# Mutating a minibinder against ribonuclease P protein

The binder covers a surface of strands, flanking helices and an arginine- and lysine-bearing loop on the ribonuclease P protein component from Alphaproteobacteria.

Target: MPAQDTSSAQHSASRSVSKAELRRLIRRRDFLRLAASGIRAARPGLVLQAAPRPASTSEGGASEHEIGVGFTTTRKLGKAVTRNRIRRRLREAARLVLADAARPGTDYVLIGRKTTLDRSFGDLCRDLRSALEQVHRRLDRDGSNDKQRARR

Starting binder: PPEFVAFPADDGALYVPRSYAEETMRRLGITEEELEALQKGELPELMQKFMDTYAEVINEREQ

Folding the sequences together gives this model.
């Protein structure tokens, strides 16, 4: 008799990530807001910042199903070709990982490091997933502590 | 003093909160003159060390 394993249960996760829209963060104010959030994690392949999306974003209004993602790296991390490769790897990792692991109504910034190129792509994606878990735990902790931060 | 230290980046600026930048500077012995040079996009090897140390500060503070 075949074992009745839970292998089919692994497909239920893909339904939870459908319809999430990734929007590119490009404005300075968004990068400043992400830097100010206090929610960040560092991994060998990147630094990740996270913050809830503002409810009153004037461009198109805030949507609780939208996800913002920005990318940055210092101009002196290397030659232009090297920096373009870092940004490409970060964008590809984000496209793969955020599709199922990002939280709607949240913005993220991925910061490149010199080691972004030195990681295998699989390790870079694991770095991003691990960083996401950490920042999501911080977002959840801050949310459950809203009694102390209810005033605006 | 500003709440952030800004470094040149291809898609804008990298913003580092001042308290993190100050701790990073302290660990590396970065002078104010060197910080100004970093903010102008100079001293690329020092900028790489800055980013590595900044990541360590993040890990220690954010656990």
């Amino acid at each position: 008799m075949p074992a009745q394993d839970t292998s089919s249960a692994q497909h239920s996760a893909s339904r939870s990530v459908s319809k999430a829209e990734l929007r590119r963060l490009i404005r300075r104010r968004d990068f400043l807001r992400l830097a100010a959030s206090g929610i960040r994690a560092a991994r060998p392949g990147l630094v990740l910042q996270a913050a809830p999306r503002p409810a009153s974003t004037s461009e198109g209004g805030a949507s609780e199903h939208e996800i913002g993602v920005g990318f940055t790296t210092t101009r002196k991390l290397g030659k232009a070709v090297t920096r373009n490769r870092i940004r490409r790897r970060l964008r590809e990792a984000a496209r793969l990982v955020l599709a199922d692991a990002a939280r709607p109504g949240t913005d993220y910034v991925l910061i490149g490091r010199k080691t972004t190129l030195d990681r295998s792509f699989g390790d870079l994606c694991r770095d991003l997933r691990s960083a996401l878990e950490q920042v999501h735990r911080r977002l959840d902790r801050d949310g459950s502590n809203d009694k102390q931060r209810a005033r605006r | 003093p500003p709440e952030f230290v800004a470094f040149p980046a291809d898609d804008g600026a990298l913003y580092v909160p001042r308290s993190y930048a100050e701790e990073t500077m302290r660990r590396l012995g970065i002078t104010e003159e060197e910080l100004e040079a970093l903010q102008k996009g100079e001293l690329p090897e020092l900028m790489q060390k800055f980013m590595d140390t900044y990541a360590e500060v993040i890990n220690e503070r954010e656990q």

All structures and binding effects here are computed, not measured in a laboratory. Each trial mutates the parent sequence, the best binder so far.

## Tyrosine 15 to methionine, tyrosine 20 to asparagine

Problem: What follows from replacing these aromatics in strand 2 and helix 1?

Solution: Predicted affinity falls sharply, with no reliable pose. In the parent sequence, Tyr15 hydrogen-bonds to target Arg28 and lies against Phe31 and Leu32, while Tyr20 hydrogen-bonds to target Arg40. Either ring could be the costly loss.

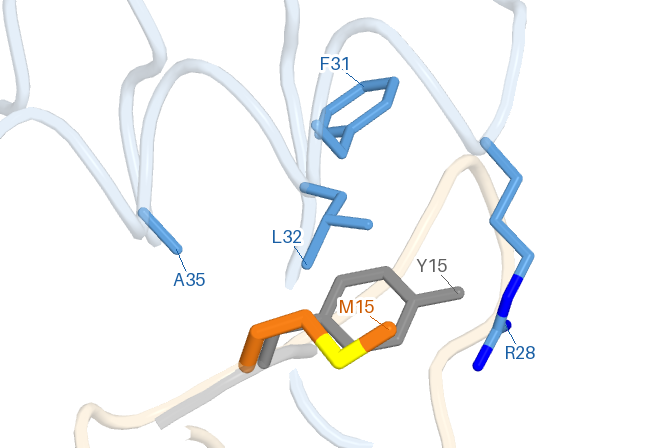
Tyrosine 15 to methionine near target Arg28, Phe31 and Leu32, with the old side chain gray, the new orange and target residues blue. In every panel, a dashed line is a polar contact in that particular model; the text counts only contacts that most of the models share.

## Glutamine 48 to aspartate

Problem: How does an acid fare here in helix 3?

Solution: The modelled interface deteriorates severely, and placement becomes uncertain. Gln48 hydrogen-bonds to target Lys114. Aspartate might seem a natural partner for lysine, but its charge may repel binder Asp52, one turn away.

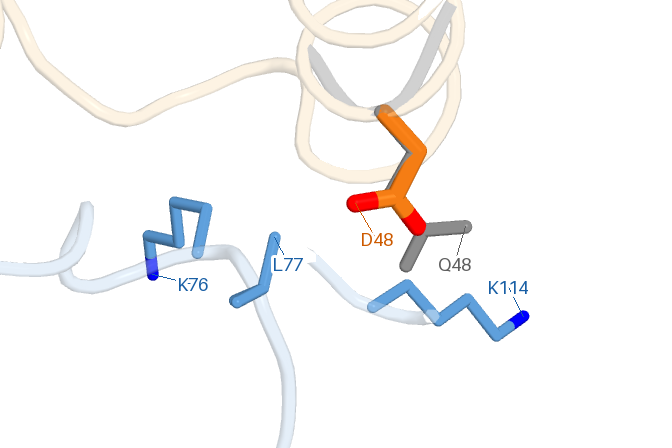
Glutamine 48 to aspartate, overlaid on the parent pose, near target Lys114.

## Proline 8 to aspartate, tyrosine 15 to aspartate

Problem: What do new acids in a loop and strand 2 do?

Solution: Predicted affinity is much lower, without a dependable pose. Pro8 pairs backbones with target Arg75, and Tyr15 covers target Phe31 and Leu32, poor neighbours for a charge. This trial cannot separate the mutations.

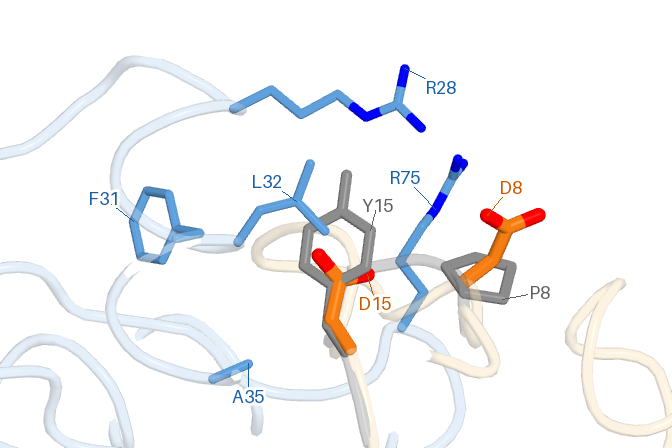
Proline 8 and tyrosine 15 to aspartate, overlaid on the parent pose, near target Arg75, Arg28 and Phe31.

## Alanine 13 to proline

Problem: How does proline affect the loop before strand 2?

Solution: It is expected to hurt badly, and the binder finds no settled position. Ala13 only grazes target Thr72, so proline's restricted backbone may be the cause.

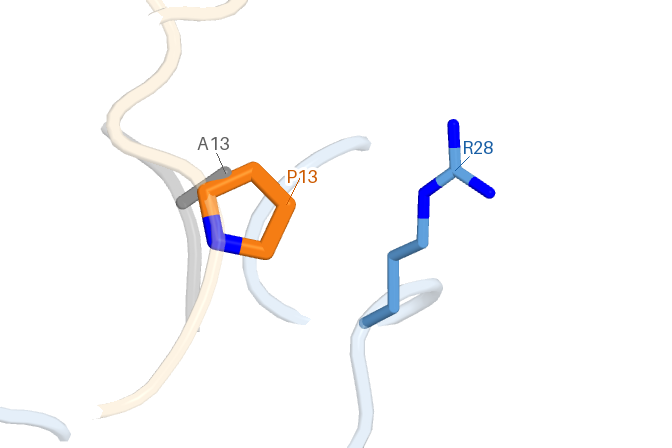
Alanine 13 to proline, overlaid on the parent pose, near target Arg28.

## Proline 8 to aspartate

Problem: What does this loop mutation do alone?

Solution: Predicted affinity holds steady. Asp8 keeps the backbone hydrogen bond to target Arg75, which needs no particular side chain. This points to Asp15 as the earlier pair's liability.

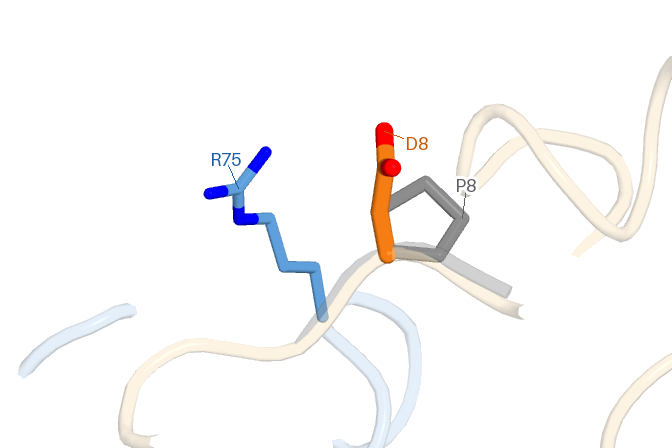
Proline 8 to aspartate beside target Arg75.

## Alanine 6 to glycine

Problem: Does removing a methyl group from strand 1 matter?

Solution: The modelled interface improves, and Gly6 joins the parent sequence. Neither residue steadily touches the target, but binder Ala9 gains a backbone hydrogen bond to target Arg75, and binder Met51 meets target Thr74. Added flexibility may let the binder settle closer.

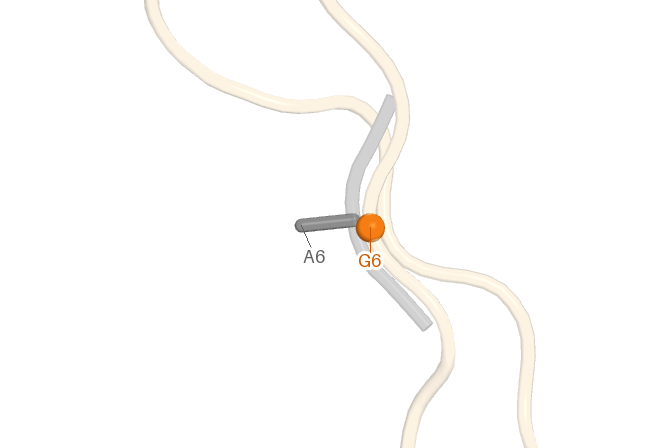
Alanine 6 to glycine, with no target residue close enough to draw.

## Alanine 9 to serine, proline 44 to alanine

Problem: What comes of these small substitutions in a loop and helix 3?

Solution: Predicted affinity is essentially unchanged. Ser9 keeps the bond to target Arg75 and adds hydrogen bonds to Thr72 and the Thr73 backbone. Binder Ala44 and Met47 rest against target Lys76. Extra contacts need not bring a gain.

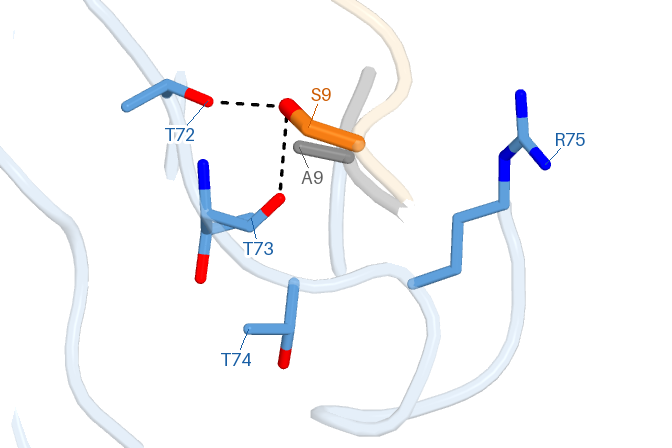
Alanine 9 to serine near target Thr72, Thr73 and Arg75.

## Tyrosine 15 to valine, aspartate 52 to methionine

Problem: How do aliphatic replacements fare in strand 2 and helix 3?

Solution: The modelled interface deteriorates greatly. Val15 still reaches target Leu32 but loses Arg28 and Phe31. Uncharged Met52 gives up a salt bridge to target Arg113. Both losses plausibly contribute.

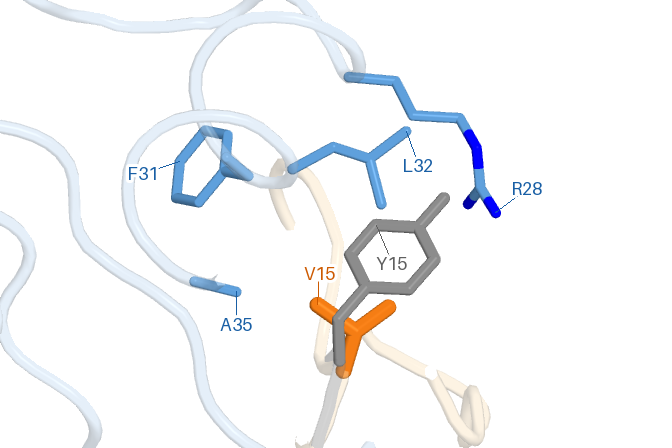
Tyrosine 15 to valine near target Arg28, Phe31 and Leu32.

## Alanine 9 to aspartate, asparagine 59 to glutamate

Problem: What happens with acids at these loop and helix 3 positions?

Solution: Predicted affinity falls steeply. Asp9 hydrogen-bonds to target Thr72 and Thr73 but drops the backbone bond to Arg75. Glu59 touches target Ala42 without asparagine's hydrogen bond to its backbone. Even a basic target may not reward added acids.

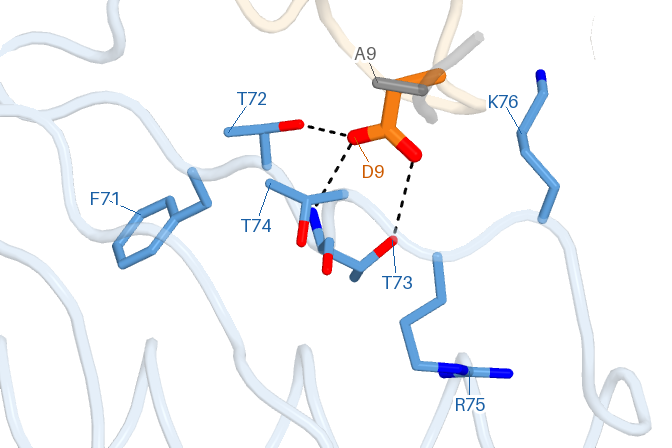
Alanine 9 to aspartate near target Thr72, Thr73 and Arg75.

## Phenylalanine 4 to leucine, leucine 14 to glutamine

Problem: What results from changing a hydrophobic residue in each strand?

Solution: The pair is expected to hurt greatly, and no convincing complex emerges. Phe4 covers target Leu32, Ala35 and Ala36, while Leu14 sits against target Thr74 and Ile111. Burying polar glutamine may be costly, though it is not tested alone.

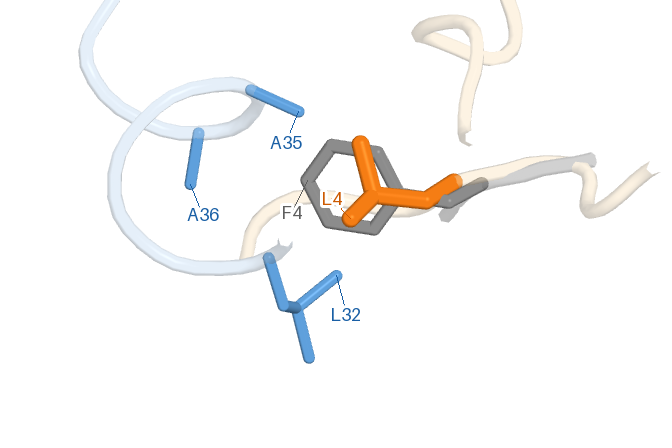
Phenylalanine 4 to leucine, overlaid on the parent pose, near target Leu32, Ala35 and Ala36.

## Phenylalanine 4 to valine, proline 44 to glycine

Problem: How do smaller residues fare in strand 1 and helix 3?

Solution: Predicted affinity rises sharply, and both mutations join Gly6 in the parent sequence. Val4, a good strand former, keeps phenylalanine's target partners, while Gly44, like proline, only brushes target Lys76. Binder Glu3 now reaches target Ala36, and binder Met47 reaches Lys76, although Met51 leaves Thr74. Neither mutation can yet take the credit.

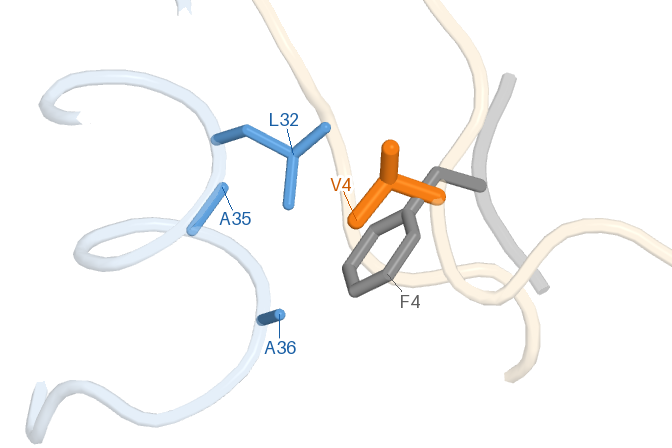
Phenylalanine 4 to valine near target Leu32, Ala35 and Ala36.

## Glutamate 3 to lysine, leucine 14 to methionine

Problem: What does a charge reversal do alongside a hydrophobic swap in strand 2?

Solution: Predicted affinity is far lower, with no trustworthy pose. Glu3 touches target Ala36, and lysine there brings positive charge toward a basic protein. Flexible methionine may also fit target Thr74 and Ile111 less snugly.

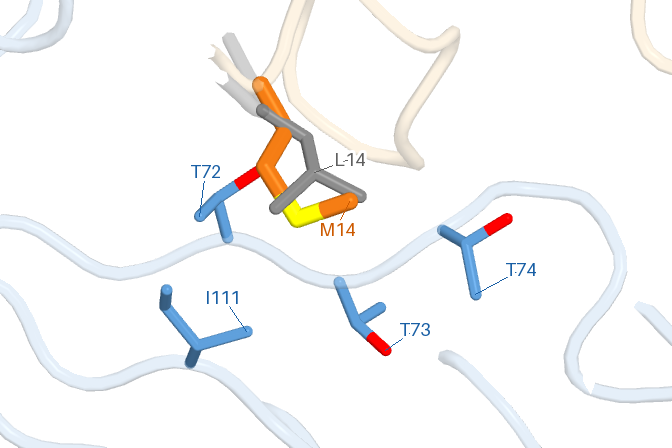
Leucine 14 to methionine, overlaid on the parent pose, near target Thr74 and Ile111.

## Isoleucine 58 to tyrosine

Problem: How does an aromatic ring fare late in helix 3?

Solution: The modelled interface deteriorates drastically, leaving the pose in doubt. Ile58 nestles among target Arg40, Ala41, Ala42 and Val47, a site probably too tight for tyrosine.

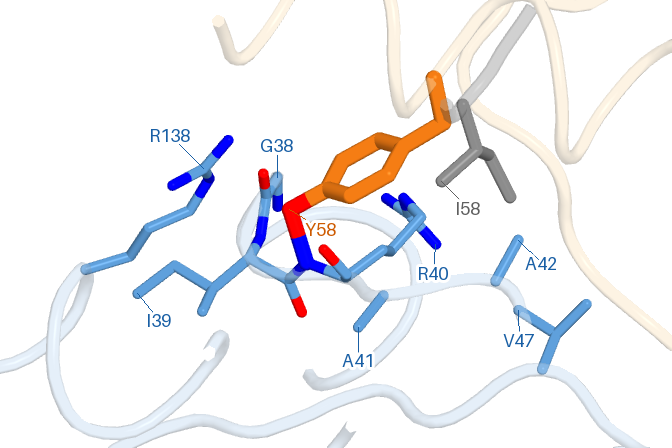
Isoleucine 58 to tyrosine near target Arg40, Ala41, Ala42 and Val47.

## Proline 17 to isoleucine, glutamate 42 to phenylalanine

Problem: What do bulkier hydrophobic residues do in strand 2 and a loop?

Solution: Predicted affinity falls heavily, and docking is unreliable. Pro17 leans on target Arg40, and Glu42 skims target Lys76. These modest contacts do not explain the drop, which may involve the binder's fold.

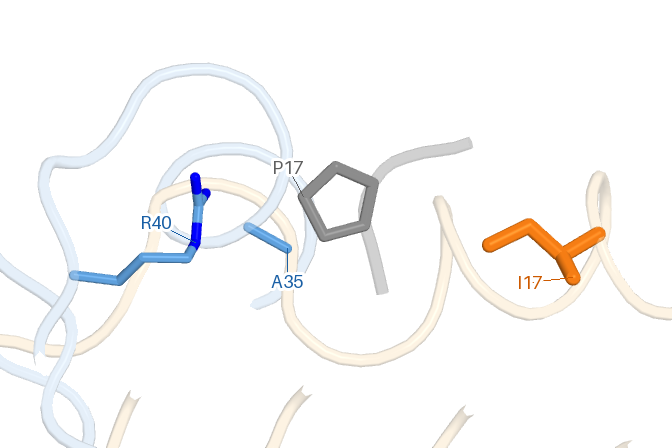
Proline 17 to isoleucine, overlaid on the parent pose, near target Ala35 and Arg40.

## Leucine 14 to isoleucine, isoleucine 58 to glutamate

Problem: What follows from an isomer in strand 2 and an acid in helix 3?

Solution: Together they are expected to hurt severely, with no clear binding mode. Glutamate would put charge beside target Ala42 and Val47, while isoleucine alters the shape facing target Ile111. Either could be responsible.

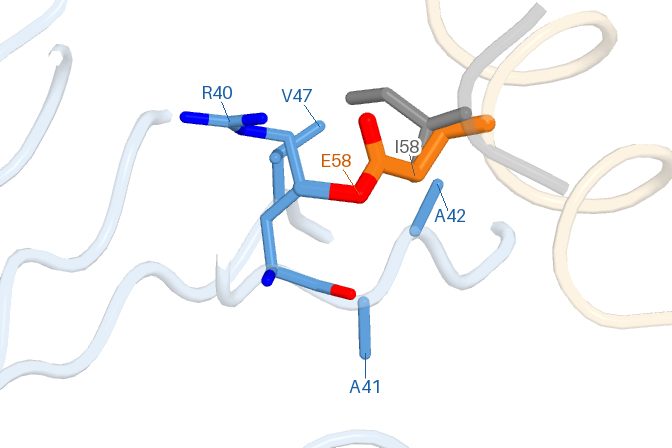
Isoleucine 58 to glutamate near target Arg40, Ala42 and Val47.

## Glutamine 48 to asparagine

Problem: Does a shorter amide matter in helix 3?

Solution: Predicted affinity stays level. Gln48 now only grazes target Leu77 and Lys114, whereas Asn48 rests on Lys114. Aspartate's earlier penalty may therefore reflect charge more than length, although the parent sequence has changed.

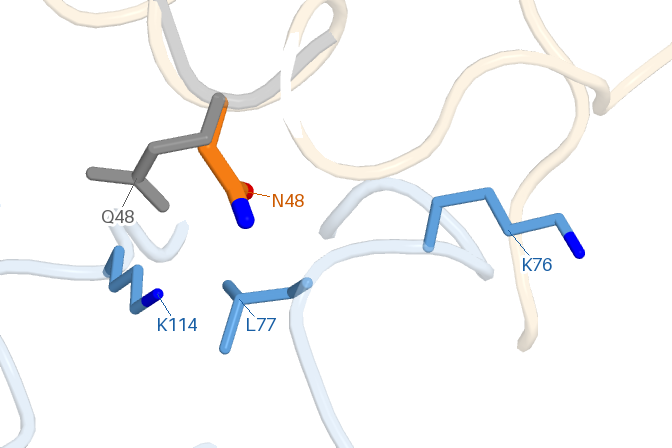
Glutamine 48 to asparagine near target Leu77 and Lys114.

## Aspartate 11 to leucine

Problem: What happens when this loop acid turns hydrophobic?

Solution: The modelled interface is about as good as before. Leu11 loses the salt bridge to target Arg24 but lies against Phe71, Thr72, Thr73 and Arg87. Binder Asp10 trades its bridge to target Arg87 for a backbone bond to Thr73. Gains apparently offset losses.

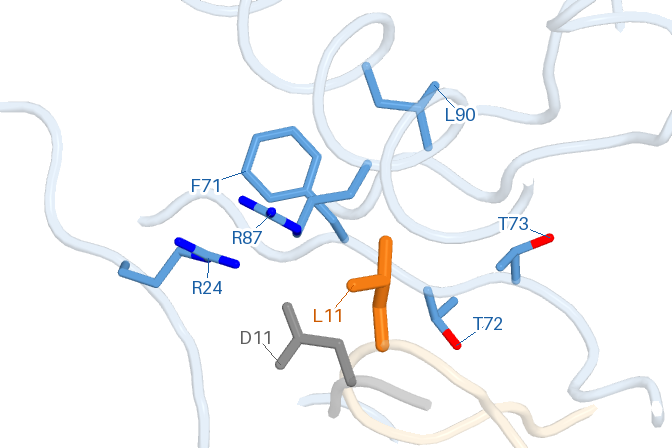
Aspartate 11 to leucine near target Arg24, Phe71 and Arg87.

## Glycine 44 to proline

Problem: What does restoring proline to helix 3 do?

Solution: Predicted affinity hardly moves, although Pro44 sits closer against target Lys76. This suggests that Val4 supplies most of the earlier pair's gain.

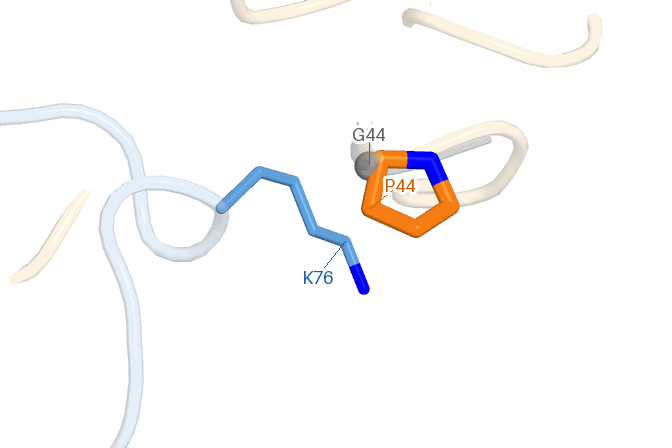
Glycine 44 to proline beside target Lys76.

## What this target wants from a binder

The best design carries phenylalanine 4 to valine, alanine 6 to glycine and proline 44 to glycine. Its interface is confidently modelled, and its predicted affinity is far higher than the starting binder's.

Final binder: PPEVVGFPADDGALYVPRSYAEETMRRLGITEEELEALQKGELGELMQKFMDTYAEVINEREQ

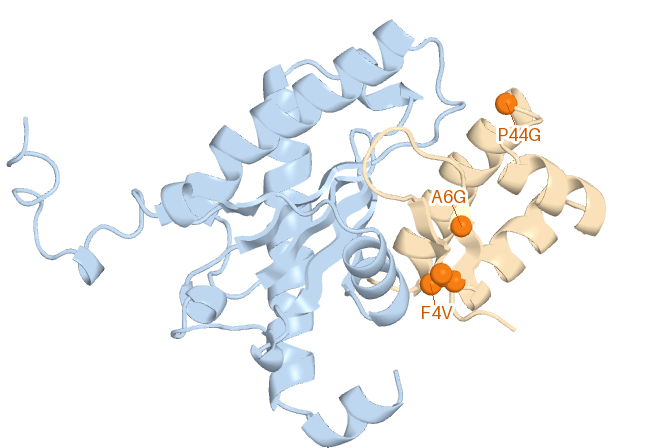
The final complex, with the target pale blue, the binder pale orange and mutated side chains as orange spheres.

The predictions favor compact valine at binder position 4 over target Leu32, Ala35 and Ala36, with glycine at 6. They favor isoleucine at 58 beside target Ala42 and Val47. Binder Tyr15 over target Arg28 and Phe31, and Leu14 against target Ile111, seem worth keeping, although both are only changed in pairs.

Around this core, binder Asp10 forms salt bridges with target Arg75, Arg83 and Arg87, Asp52 with Arg113, and Glu62 with Arg40 and Arg138. Binder positions 8, 11 and 44 tolerate some variety.

The predictions argue against proline at 13, aspartate at 48, tyrosine at 58 and, less directly, charge on the hydrophobic patches.